# Annotated Mutants of a Minibinder Against a Bacterial Nucleotidyltransferase Domain

The target is a nucleotidyltransferase domain-containing protein from Eubacteriales, and the binder is a designed protein of 87 residues.

Target sequence: MEKIIEYIKQKYNPLSIILYGSYANGTNNLNSDFDALVISYDHEQFHDTSFVNDIQLDVFVYPASYFDGEFDCNNFIQIFDGKIIVDNEERGKTLQMKVLSYLQNRPQKQKQKWMQMSIGASRCLHE

Starting binder sequence: SLREAYEDLLRKAAEDLKRNKAKLDKLKREFLRARARAKRDPSLERELARAYAAFRPHLKIFQAQQKIYAIELEESKEAAEEEERRQ

Here is the predicted structure of the unmutated complex.
Amino acid sequence: MEKIIEYIKQKYNPLSIILYGSYANGTNNLNSDFDALVISYDHEQFHDTSFVNDIQLDVFVYPASYFDGEFDCNNFIQIFDGKIIVDNEERGKTLQMKVLSYLQNRPQKQKQKWMQMSIGASRCLHE
Amino acid sequence: SLREAYEDLLRKAAEDLKRNKAKLDKLKREFLRARARAKRDPSLERELARAYAAFRPHLKIFQAQQKIYAIELEESKEAAEEEERRQ
Repeated sequence: MEKIIEYIKQKYNPLSIILYGSYANGTNNLNSDFDALVISYDHEQFHDTSFVNDIQLDVFVYPASYFDGEFDCNNFIQIFDGKIIVDNEERGKTLQMKVLSYLQNRPQKQKQKWMQMSIGASRCLHE
Repeated sequence: SLREAYEDLLRKAAEDLKRNKAKLDKLKREFLRARARAKRDPSLERELARAYAAFRPHLKIFQAQQKIYAIELEESKEAAEEEERRQ
């Protein structure tokens, strides 16, 4: 894993590296892809599928400016339980917290929370 | 009731997962088609890369959605059971 992180650091000038999938939760095996989202200071959006240190990469690179505008959090929910291993300026933490906030603010979650505050005989009332 | 909320969430999860699985299957088919075409015509390599880049993140997004709904359904079910015990 260290050689892959060095490769990413050298190639993409990362503000943040967020692991997800099997390498983030320690369930990886010899056939696992290395899944990561990389926020770069300046690299264009890119999908790196290189083979590094005998491991298949599945790495998505975004320029930091991508996240300064409007974007669809549904395209990034895979990082909700991701492990942030590099995080300059808290850019990775900020993105992960936006994803988590988005998930908590979905209409069905707000309806569930509202109904949980009701005593006993609640009605379906948010319409 | 919290039982009704749980049942609503279960229905919503099933609908969303079915829709997103269909989207994933479509993206997989488009990727496989692009791969077959690029084998015959190397000038289509950029098209193949775009199809692969569209497919791979949706696989991971679908897997995350499954995990998220599993967690939420378990929490909602536990809340409903707790309310029913207090009755």

## The site and the starting interface

Every structure, contact and binding effect described here was computed by a model; none was measured at the bench.

The binder uses two helices. Its second helix crosses an acidic patch on the target formed by Asp33, Asp35 and Asp58; in this enzyme family, such aspartates typically hold the catalytic metal ions. In the starting design, binder Arg56 paired with Asp33 and Asp58, and Lys60 with Asp35. Further along, Ile61, Ala64 and Ile68 lay against a greasy strip that includes target Ile77, Phe80 and Leu103, while Lys67 paired with Asp81 and Glu72 with Arg106.

The binder's first helix covered a more polar region. There Leu2 and Ala5 met target Met115, Asp8 paired with Lys111, and Lys12 rested on Gln108.

Each mutant below was compared with the running best, meaning the best design up to that point.

## R56K

The first mutant carried R56K, in the second helix over the acidic patch. It was predicted to be strongly deleterious, so the starting design remained the running best. Lys56 kept the salt bridges to target Asp33 and Asp58 but lost Arg56's contact with His47. Positive charge alone was apparently not enough; arginine's larger charged group probably suits this patch better.

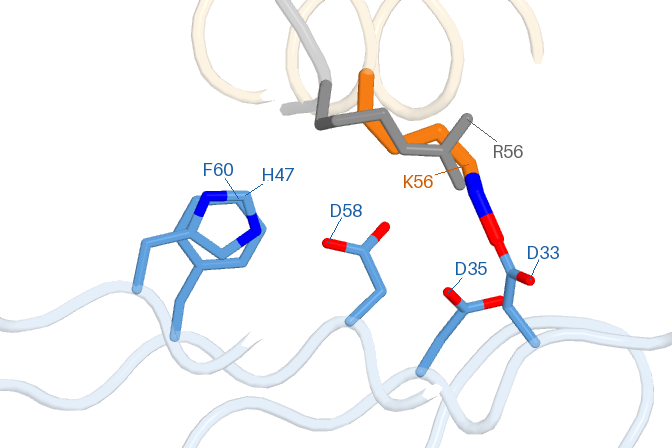
Close-up of R56K, with the old side chain in gray, the new one in orange and target residues Asp33, Asp35, His47, Asp58 and Phe60 in blue. In every panel, a dashed line is a polar contact in that particular model; the text counts only contacts that most of the models share.

## S76A

This mutant replaced Ser76, late in the second helix, with alanine. The mutation was computed to be neutral, and the starting design stayed in place. Ser76 had only brushed target Gln112, and Ala76 did the same. With so slight a contact, losing one small polar group probably mattered little.

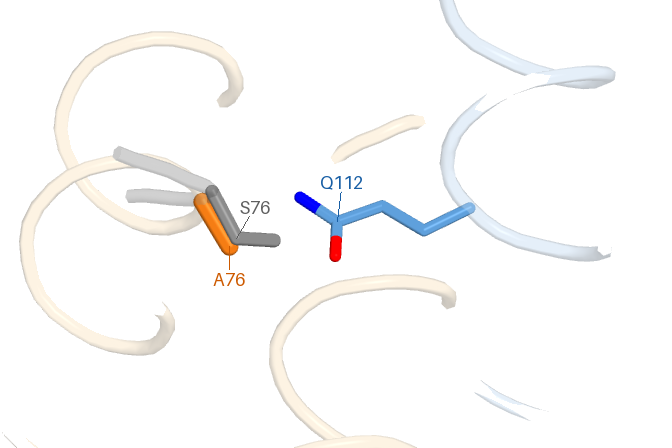
Close-up of S76A beside target residue Gln112.

## A79Q

Next came A79Q, one helical turn further along. It too was predicted to be neutral and was not carried forward. Ala79 had made only marginal contact with target Gln116, whereas Gln79 formed a hydrogen bond to it. One added polar contact at the edge of an interface may bring little net gain, since both partners must give up water to make it.

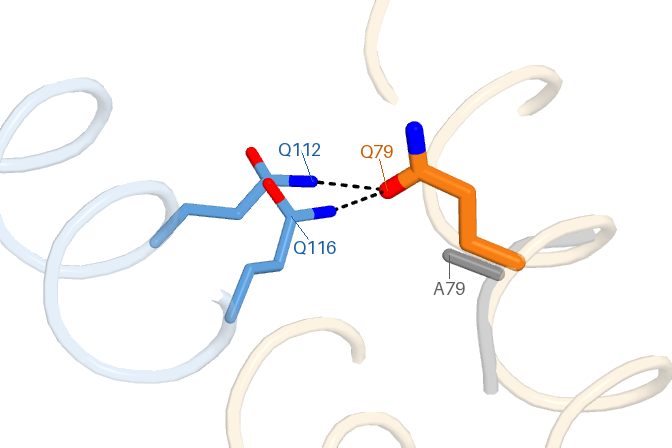
Close-up of A79Q near target residues Gln112 and Gln116.

## S1L

Here the binder's first residue, in the loop before the first helix, changed from serine to leucine. No real change in binding was expected, and the running best stood. Ser1 had lightly touched target Met115; Leu1 touched Met115 and Ile119, just as lightly. Elsewhere, Lys60 gained a contact with Gln78 while Ile68 lost one with Ile77. The extra greasy surface probably found too little to cover.

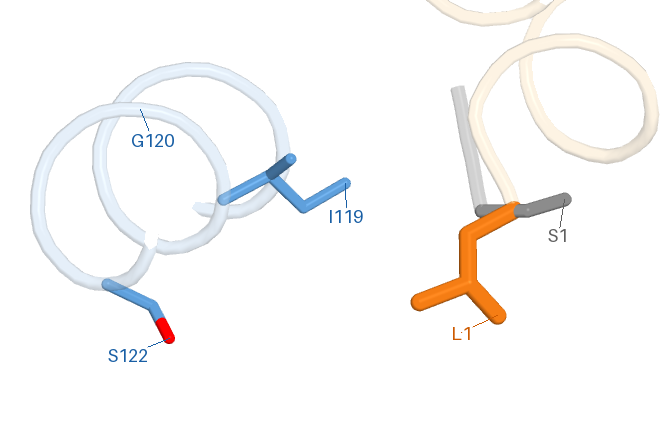
Close-up of S1L near target residues Ile119, Gly120 and Ser122.

## K12L with A64R

This double mutant combined K12L in the first helix with A64R in the second. Together the mutations were expected to hurt binding badly, and neither was kept. Lys12 had rested on target Gln108, and Ala64 had nestled among Ile77, Gln78 and Phe80. The model could not place the mutant reliably, so its new contacts are unknown. A long, charged arginine seems ill suited to Ala64's greasy surroundings, but the pair does not show which mutation did the damage.

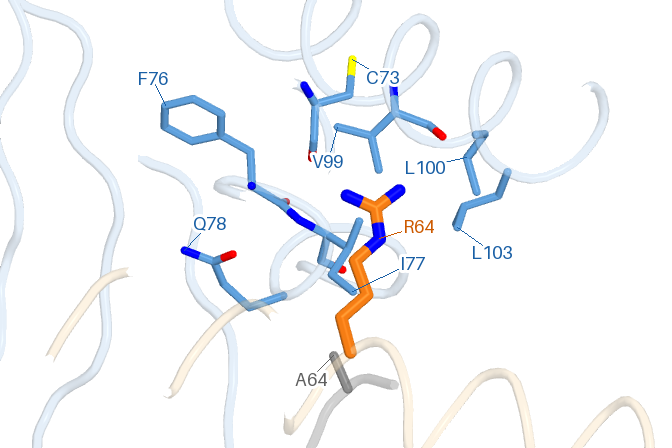
Close-up of A64R, laid onto the earlier design's pose, with target residues Cys73, Phe76, Ile77, Gln78, Val99, Leu100 and Leu103.

## L2Y

The next mutant carried L2Y, at the start of the first helix. It was predicted to be beneficial and became the new running best. Leu2 had touched target Met115 and Gln116; Tyr2 kept only Gln116. Around it, Ser1 gained a backbone-to-backbone hydrogen bond with Met115, Asp8 reached Met115, and Glu72 gained a salt bridge with Lys109. Tyrosine's mix of ring and polar hydroxyl may suit this partly polar edge better than leucine.

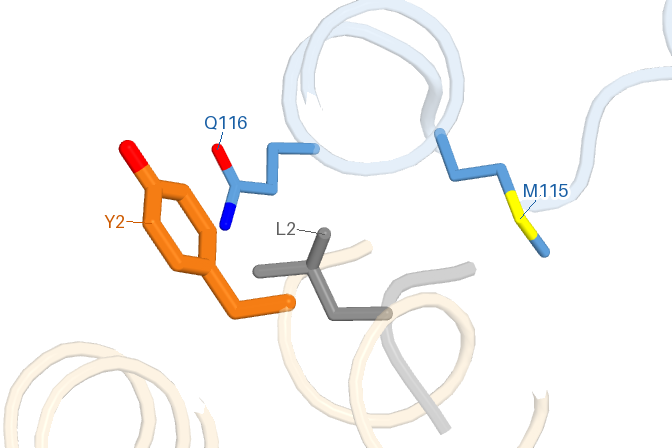
Close-up of L2Y beside target residues Met115 and Gln116.

## K12H with Q65L

Built on L2Y, this mutant added K12H in the first helix and Q65L in the second. The pair was computed to be favorable, and both were carried forward. His12 still rested on target Gln108, as Lys12 had. Leu65 settled against Ile77, which Gln65 had only grazed; a greasy side chain plausibly suits that neighbor. Arg56 also gained a salt bridge with Asp35, and Ile61 a contact with Gln78, while Ala64 lost Gln78 and Ile68 lost Ile77. The gain belongs to the pair, since neither mutation was tested alone.

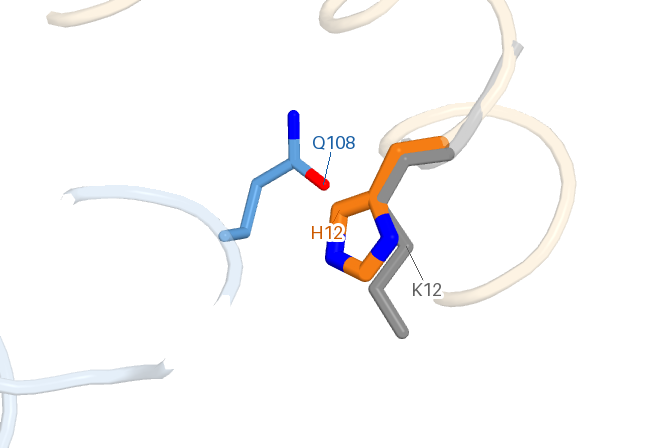
Close-up of K12H beside target residue Gln108.

## R56H with K67F

Two basic residues of the second helix changed here, Arg56 to histidine and Lys67 to phenylalanine. The combination was predicted to be highly deleterious, leaving the running best unchanged. Arg56 had been paired with target Asp33, Asp35 and Asp58, and Lys67 with Asp81 while also lying against Phe80. No reliable placement emerged for the mutant. Losing positive charge opposite so many aspartates is a likely cause, though the two contributions cannot be separated.

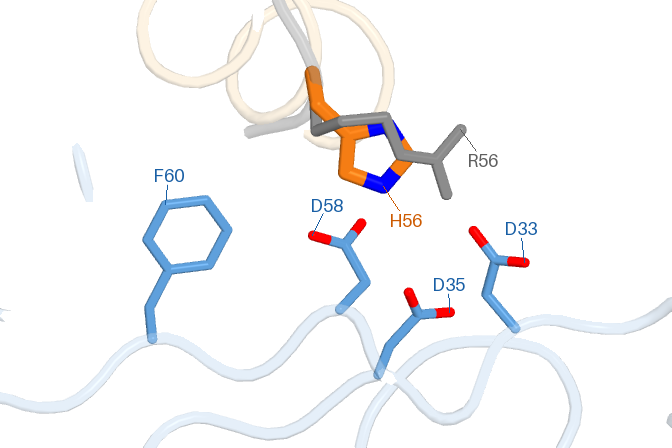
Close-up of R56H, laid onto the earlier design's pose, with target residues Asp33, Asp35, Asp58 and Phe60.

## Y2L with H12Y

This mutant returned position 2 to leucine and changed His12 to tyrosine. It was expected to hurt binding, and the running best held. Leu2 touched target Met115, Gln116 and Ile119, more residues than Tyr2 had, and Tyr12 stayed on Gln108. Ser76 also gained a hydrogen bond to Gln112. Against that, Ser1 lost its backbone bond to Met115, Asp8 lost its hydrogen bond to Gln108 and its contact with Lys111, and Arg86 came close to the like-charged Arg123. Those losses may outweigh the gains, but the pair leaves each mutation's share open.

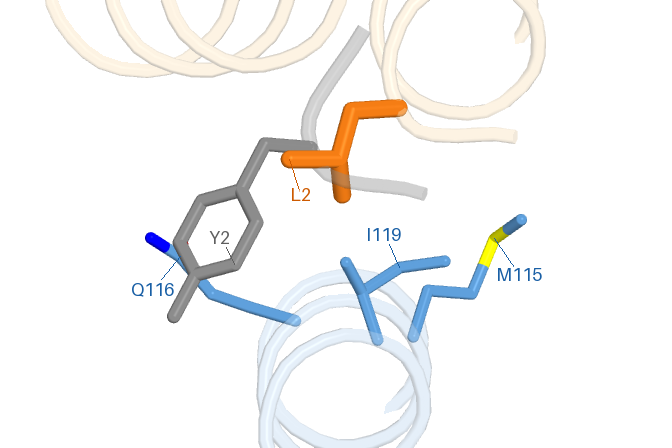
Close-up of Y2L near target residues Met115, Gln116 and Ile119.

## L9N

Leu9, in the first helix, became asparagine. The mutation was computed to be unfavorable and was dropped. Leu9 had lain against target Gln112; Asn9 formed a hydrogen bond to Gln112 and touched Gln108 and Lys109 as well. Asp16 also gained a salt bridge with Arg106. Yet Ser1 lost its backbone bond to Met115, and Asp8 its hydrogen bond to Gln108 and its contact with Lys111. The new polar contacts apparently did not make up for those losses.

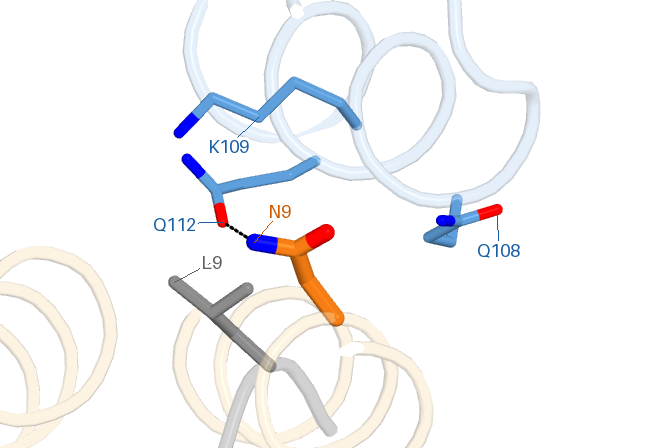
Close-up of L9N with target residues Gln108, Lys109 and Gln112.

## L65V with E72K

Both mutations fell in the second helix: L65V trimmed a greasy side chain, and E72K reversed a charge. Together they were predicted to be severely deleterious, so neither was kept. Leu65 had rested on target Ile77, and Glu72 had paired with Arg106 and Lys109. The mutant could not be placed with confidence. Lysine facing two basic residues should repel them, which makes E72K the easier suspect, but this is unproven without the single mutants.

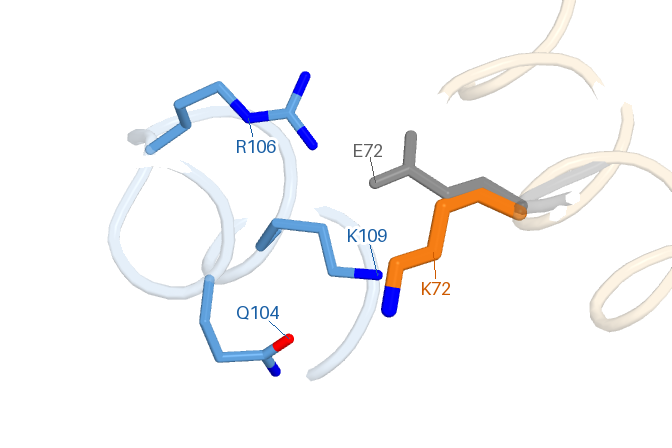
Close-up of E72K, laid onto the earlier design's pose, with target residues Gln104, Arg106 and Lys109.

## I68W

Ile68, in the greasy stretch of the second helix, was enlarged to tryptophan. This was expected to hurt, and isoleucine stayed. Trp68 kept target Phe80 and Leu103 and added Gln104; Asp16, Ala64 and Ser76 gained contacts too. However, the Ser1 backbone bond to Met115 disappeared, as did Asp8's hydrogen bond to Gln108 and its contact with Lys111. The bulkier side chain may have disturbed the fit of the first helix.

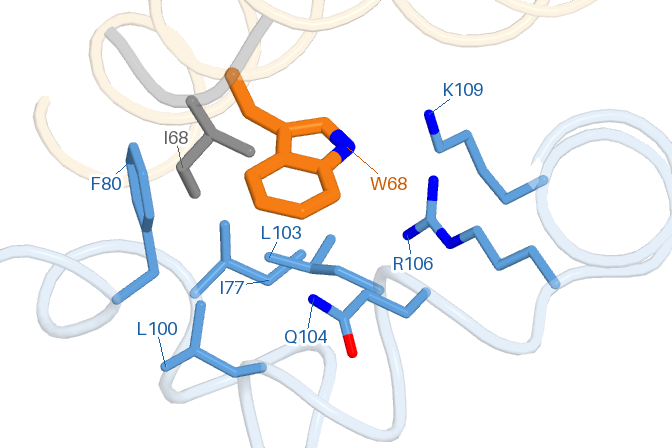
Close-up of I68W with target residues Ile77, Phe80, Leu100, Leu103, Gln104, Arg106 and Lys109.

## A64Y

Position 64 was changed again, this time alone and to tyrosine. The mutation was predicted to be strongly deleterious, and Ala64 was retained. Alanine had fitted against target Ile77 and Phe80, whereas the tyrosine mutant had no dependable placement. Tyrosine is aromatic yet far larger than alanine, so limited space is the likeliest explanation.

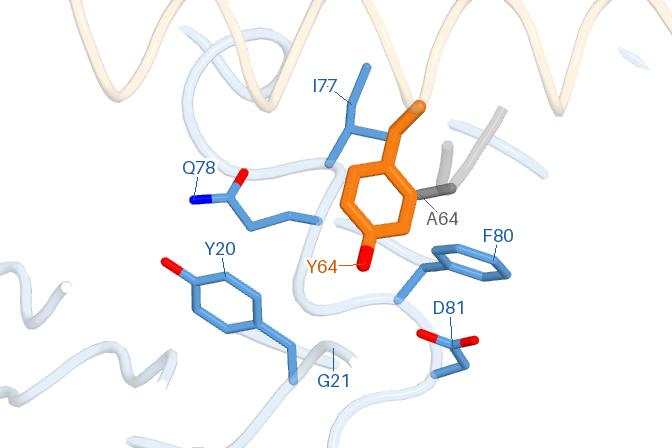
Close-up of A64Y with target residues Tyr20, Gly21, Ile77, Gln78, Phe80 and Asp81.

## L9F with R56F

This mutant placed phenylalanine at position 9 in the first helix and at position 56 in the second. The pair was computed to be very unfavorable, and the running best was untouched. Leu9 had met target Gln112, and Arg56 had bridged Asp33, Asp35 and Asp58. The mutant's own contacts could not be modelled reliably. An uncharged ring cannot replace arginine's salt bridges, a probable reason for the loss, although L9F may have contributed.

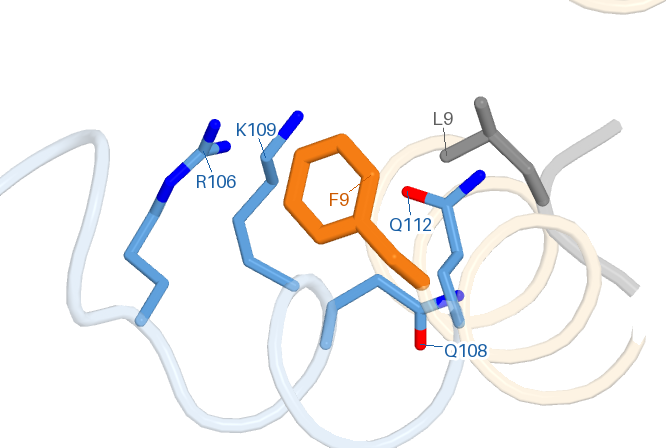
Close-up of L9F, laid onto the earlier design's pose, with target residues Arg106, Gln108, Lys109 and Gln112.

## H12Y

Now H12Y was tried without a partner mutation. It was expected to hurt binding, so His12 remained. Histidine had rested on target Gln108; Tyr12 only skimmed Arg106, Gln110 and Ser118, and the whole binder shifted in its modelled pose. Ser1 lost its backbone bond to Met115, Tyr2 its contact with Gln116, and Asp8 its hydrogen bond to Gln108. Tyrosine's greater size may have forced the shift.

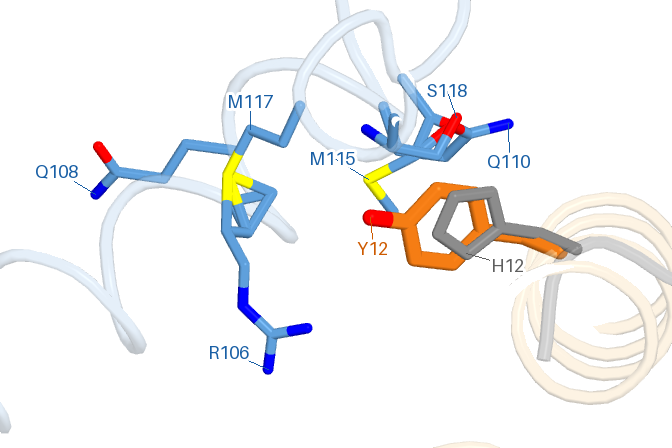
Close-up of H12Y with target residues Arg106, Gln108, Gln110, Met115, Met117 and Ser118.

## S1D with A64D

This double mutant put aspartate at position 1, in the loop, and at position 64, in the second helix. It was predicted to be profoundly deleterious, and neither mutation was kept. Ser1 had made backbone hydrogen bonds with target Met115 and Ser118, and Ala64 had lain against Ile77 and Phe80. No trustworthy placement was found. Burying a charge against greasy residues is costly, which may explain much of the loss, but the share of S1D is unknown.

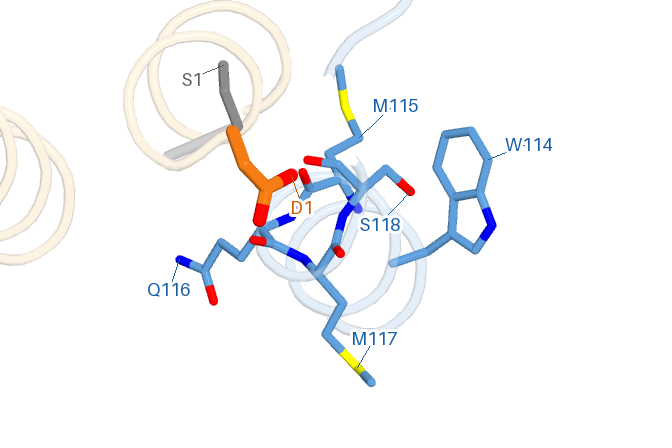
Close-up of S1D, laid onto the earlier design's pose, with target residues Trp114, Met115, Gln116, Met117 and Ser118.

## H12E

His12 was next replaced by glutamate. The mutation was computed to be unfavorable, and histidine stayed. Glu12 still rested on target Gln108, and Tyr2 gained Met115 and Ile119. Meanwhile, Ser1 lost its backbone bond to Met115, and Asp8 lost its hydrogen bond to Gln108 and its contact with Met115. These mixed changes do not clearly explain the result.

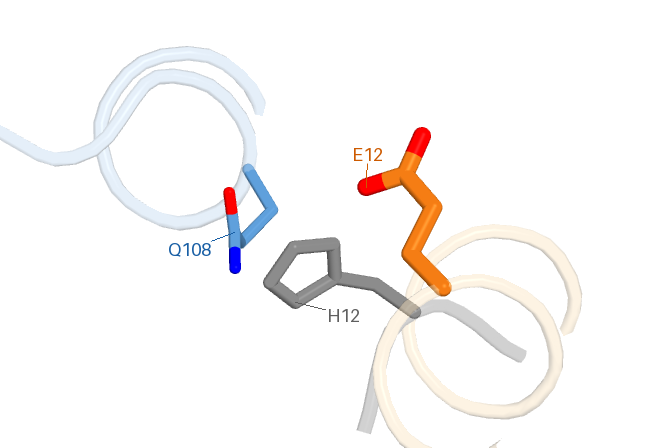
Close-up of H12E beside target residue Gln108.

## A5S

Ala5, in the first helix, became serine. This was predicted to be neutral, so the running best did not change. Ala5 had lightly touched target Gln112, Met115 and Gln116; Ser5 formed a hydrogen bond to Gln116 and sat more closely against it. His12 also gained a hydrogen bond to Gln108. The added polar contacts were probably offset by the cost of displacing water.

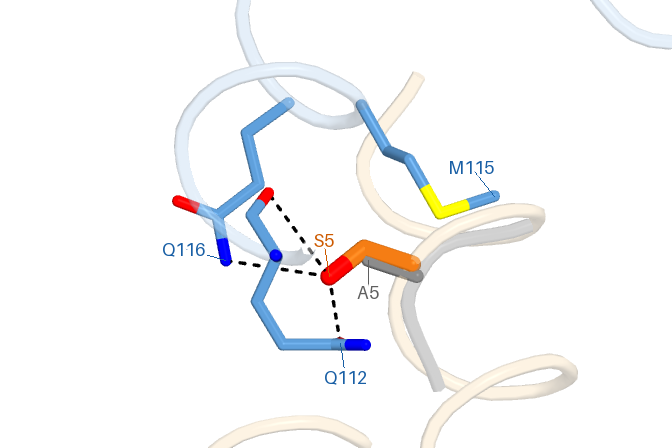
Close-up of A5S near target residues Gln112, Met115 and Gln116.

## The final design

The overall best was the design carrying L2Y, K12H and Q65L, predicted to be a large improvement over the starting binder.

Final binder sequence: SYREAYEDLLRHAAEDLKRNKAKLDKLKREFLRARARAKRDPSLERELARAYAAFRPHLKIFQALQKIYAIELEESKEAAEEEERRQ

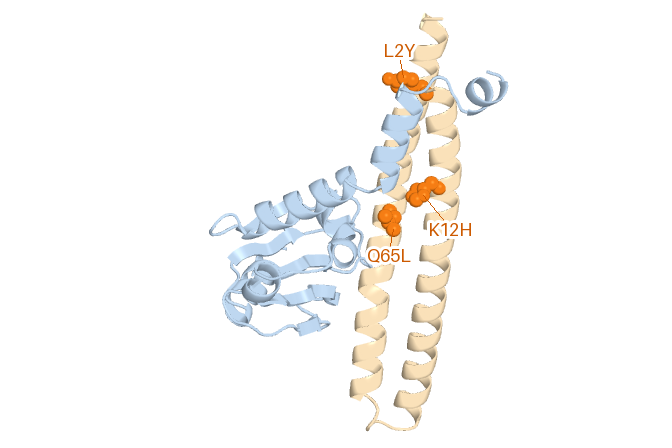
The whole final complex, with the target in pale blue, the binder in pale orange and the side chains that differ from the start as orange spheres.

## What this target wants from a binder

Over the target's Asp33, Asp35 and Asp58, the predictions favor arginine at binder position 56. Even lysine was expected to cost a great deal there, and histidine and phenylalanine fared badly in double mutants. Lys60 and Lys67 make similar charge pairs with Asp35 and Asp81, though Lys60 was never varied and Lys67 only alongside Arg56.

Against Ile77 and Phe80, position 64 should stay small and greasy. Tyrosine alone was predicted to be very harmful, and arginine and aspartate each appeared in a failing pair. Ile68 was favored over tryptophan. Leucine at position 65 belongs to a favorable pair, but its own effect was not isolated.

Near target Arg106 and Lys109, an acidic residue such as Glu72 makes sense, and a basic one is best avoided, with the caution that E72K was tested only together with L65V.

On the first helix, the predictions favor tyrosine over leucine at position 2, leucine over asparagine at position 9, and histidine over tyrosine or glutamate at position 12. Asp8, never varied, pairs with Lys111. Positions 1, 5, 76 and 79 tolerated the single changes tried, so they offer less leverage. More broadly, a new contact did not guarantee a predicted gain: several mutants added one locally while losing Ser1 or Asp8 contacts elsewhere.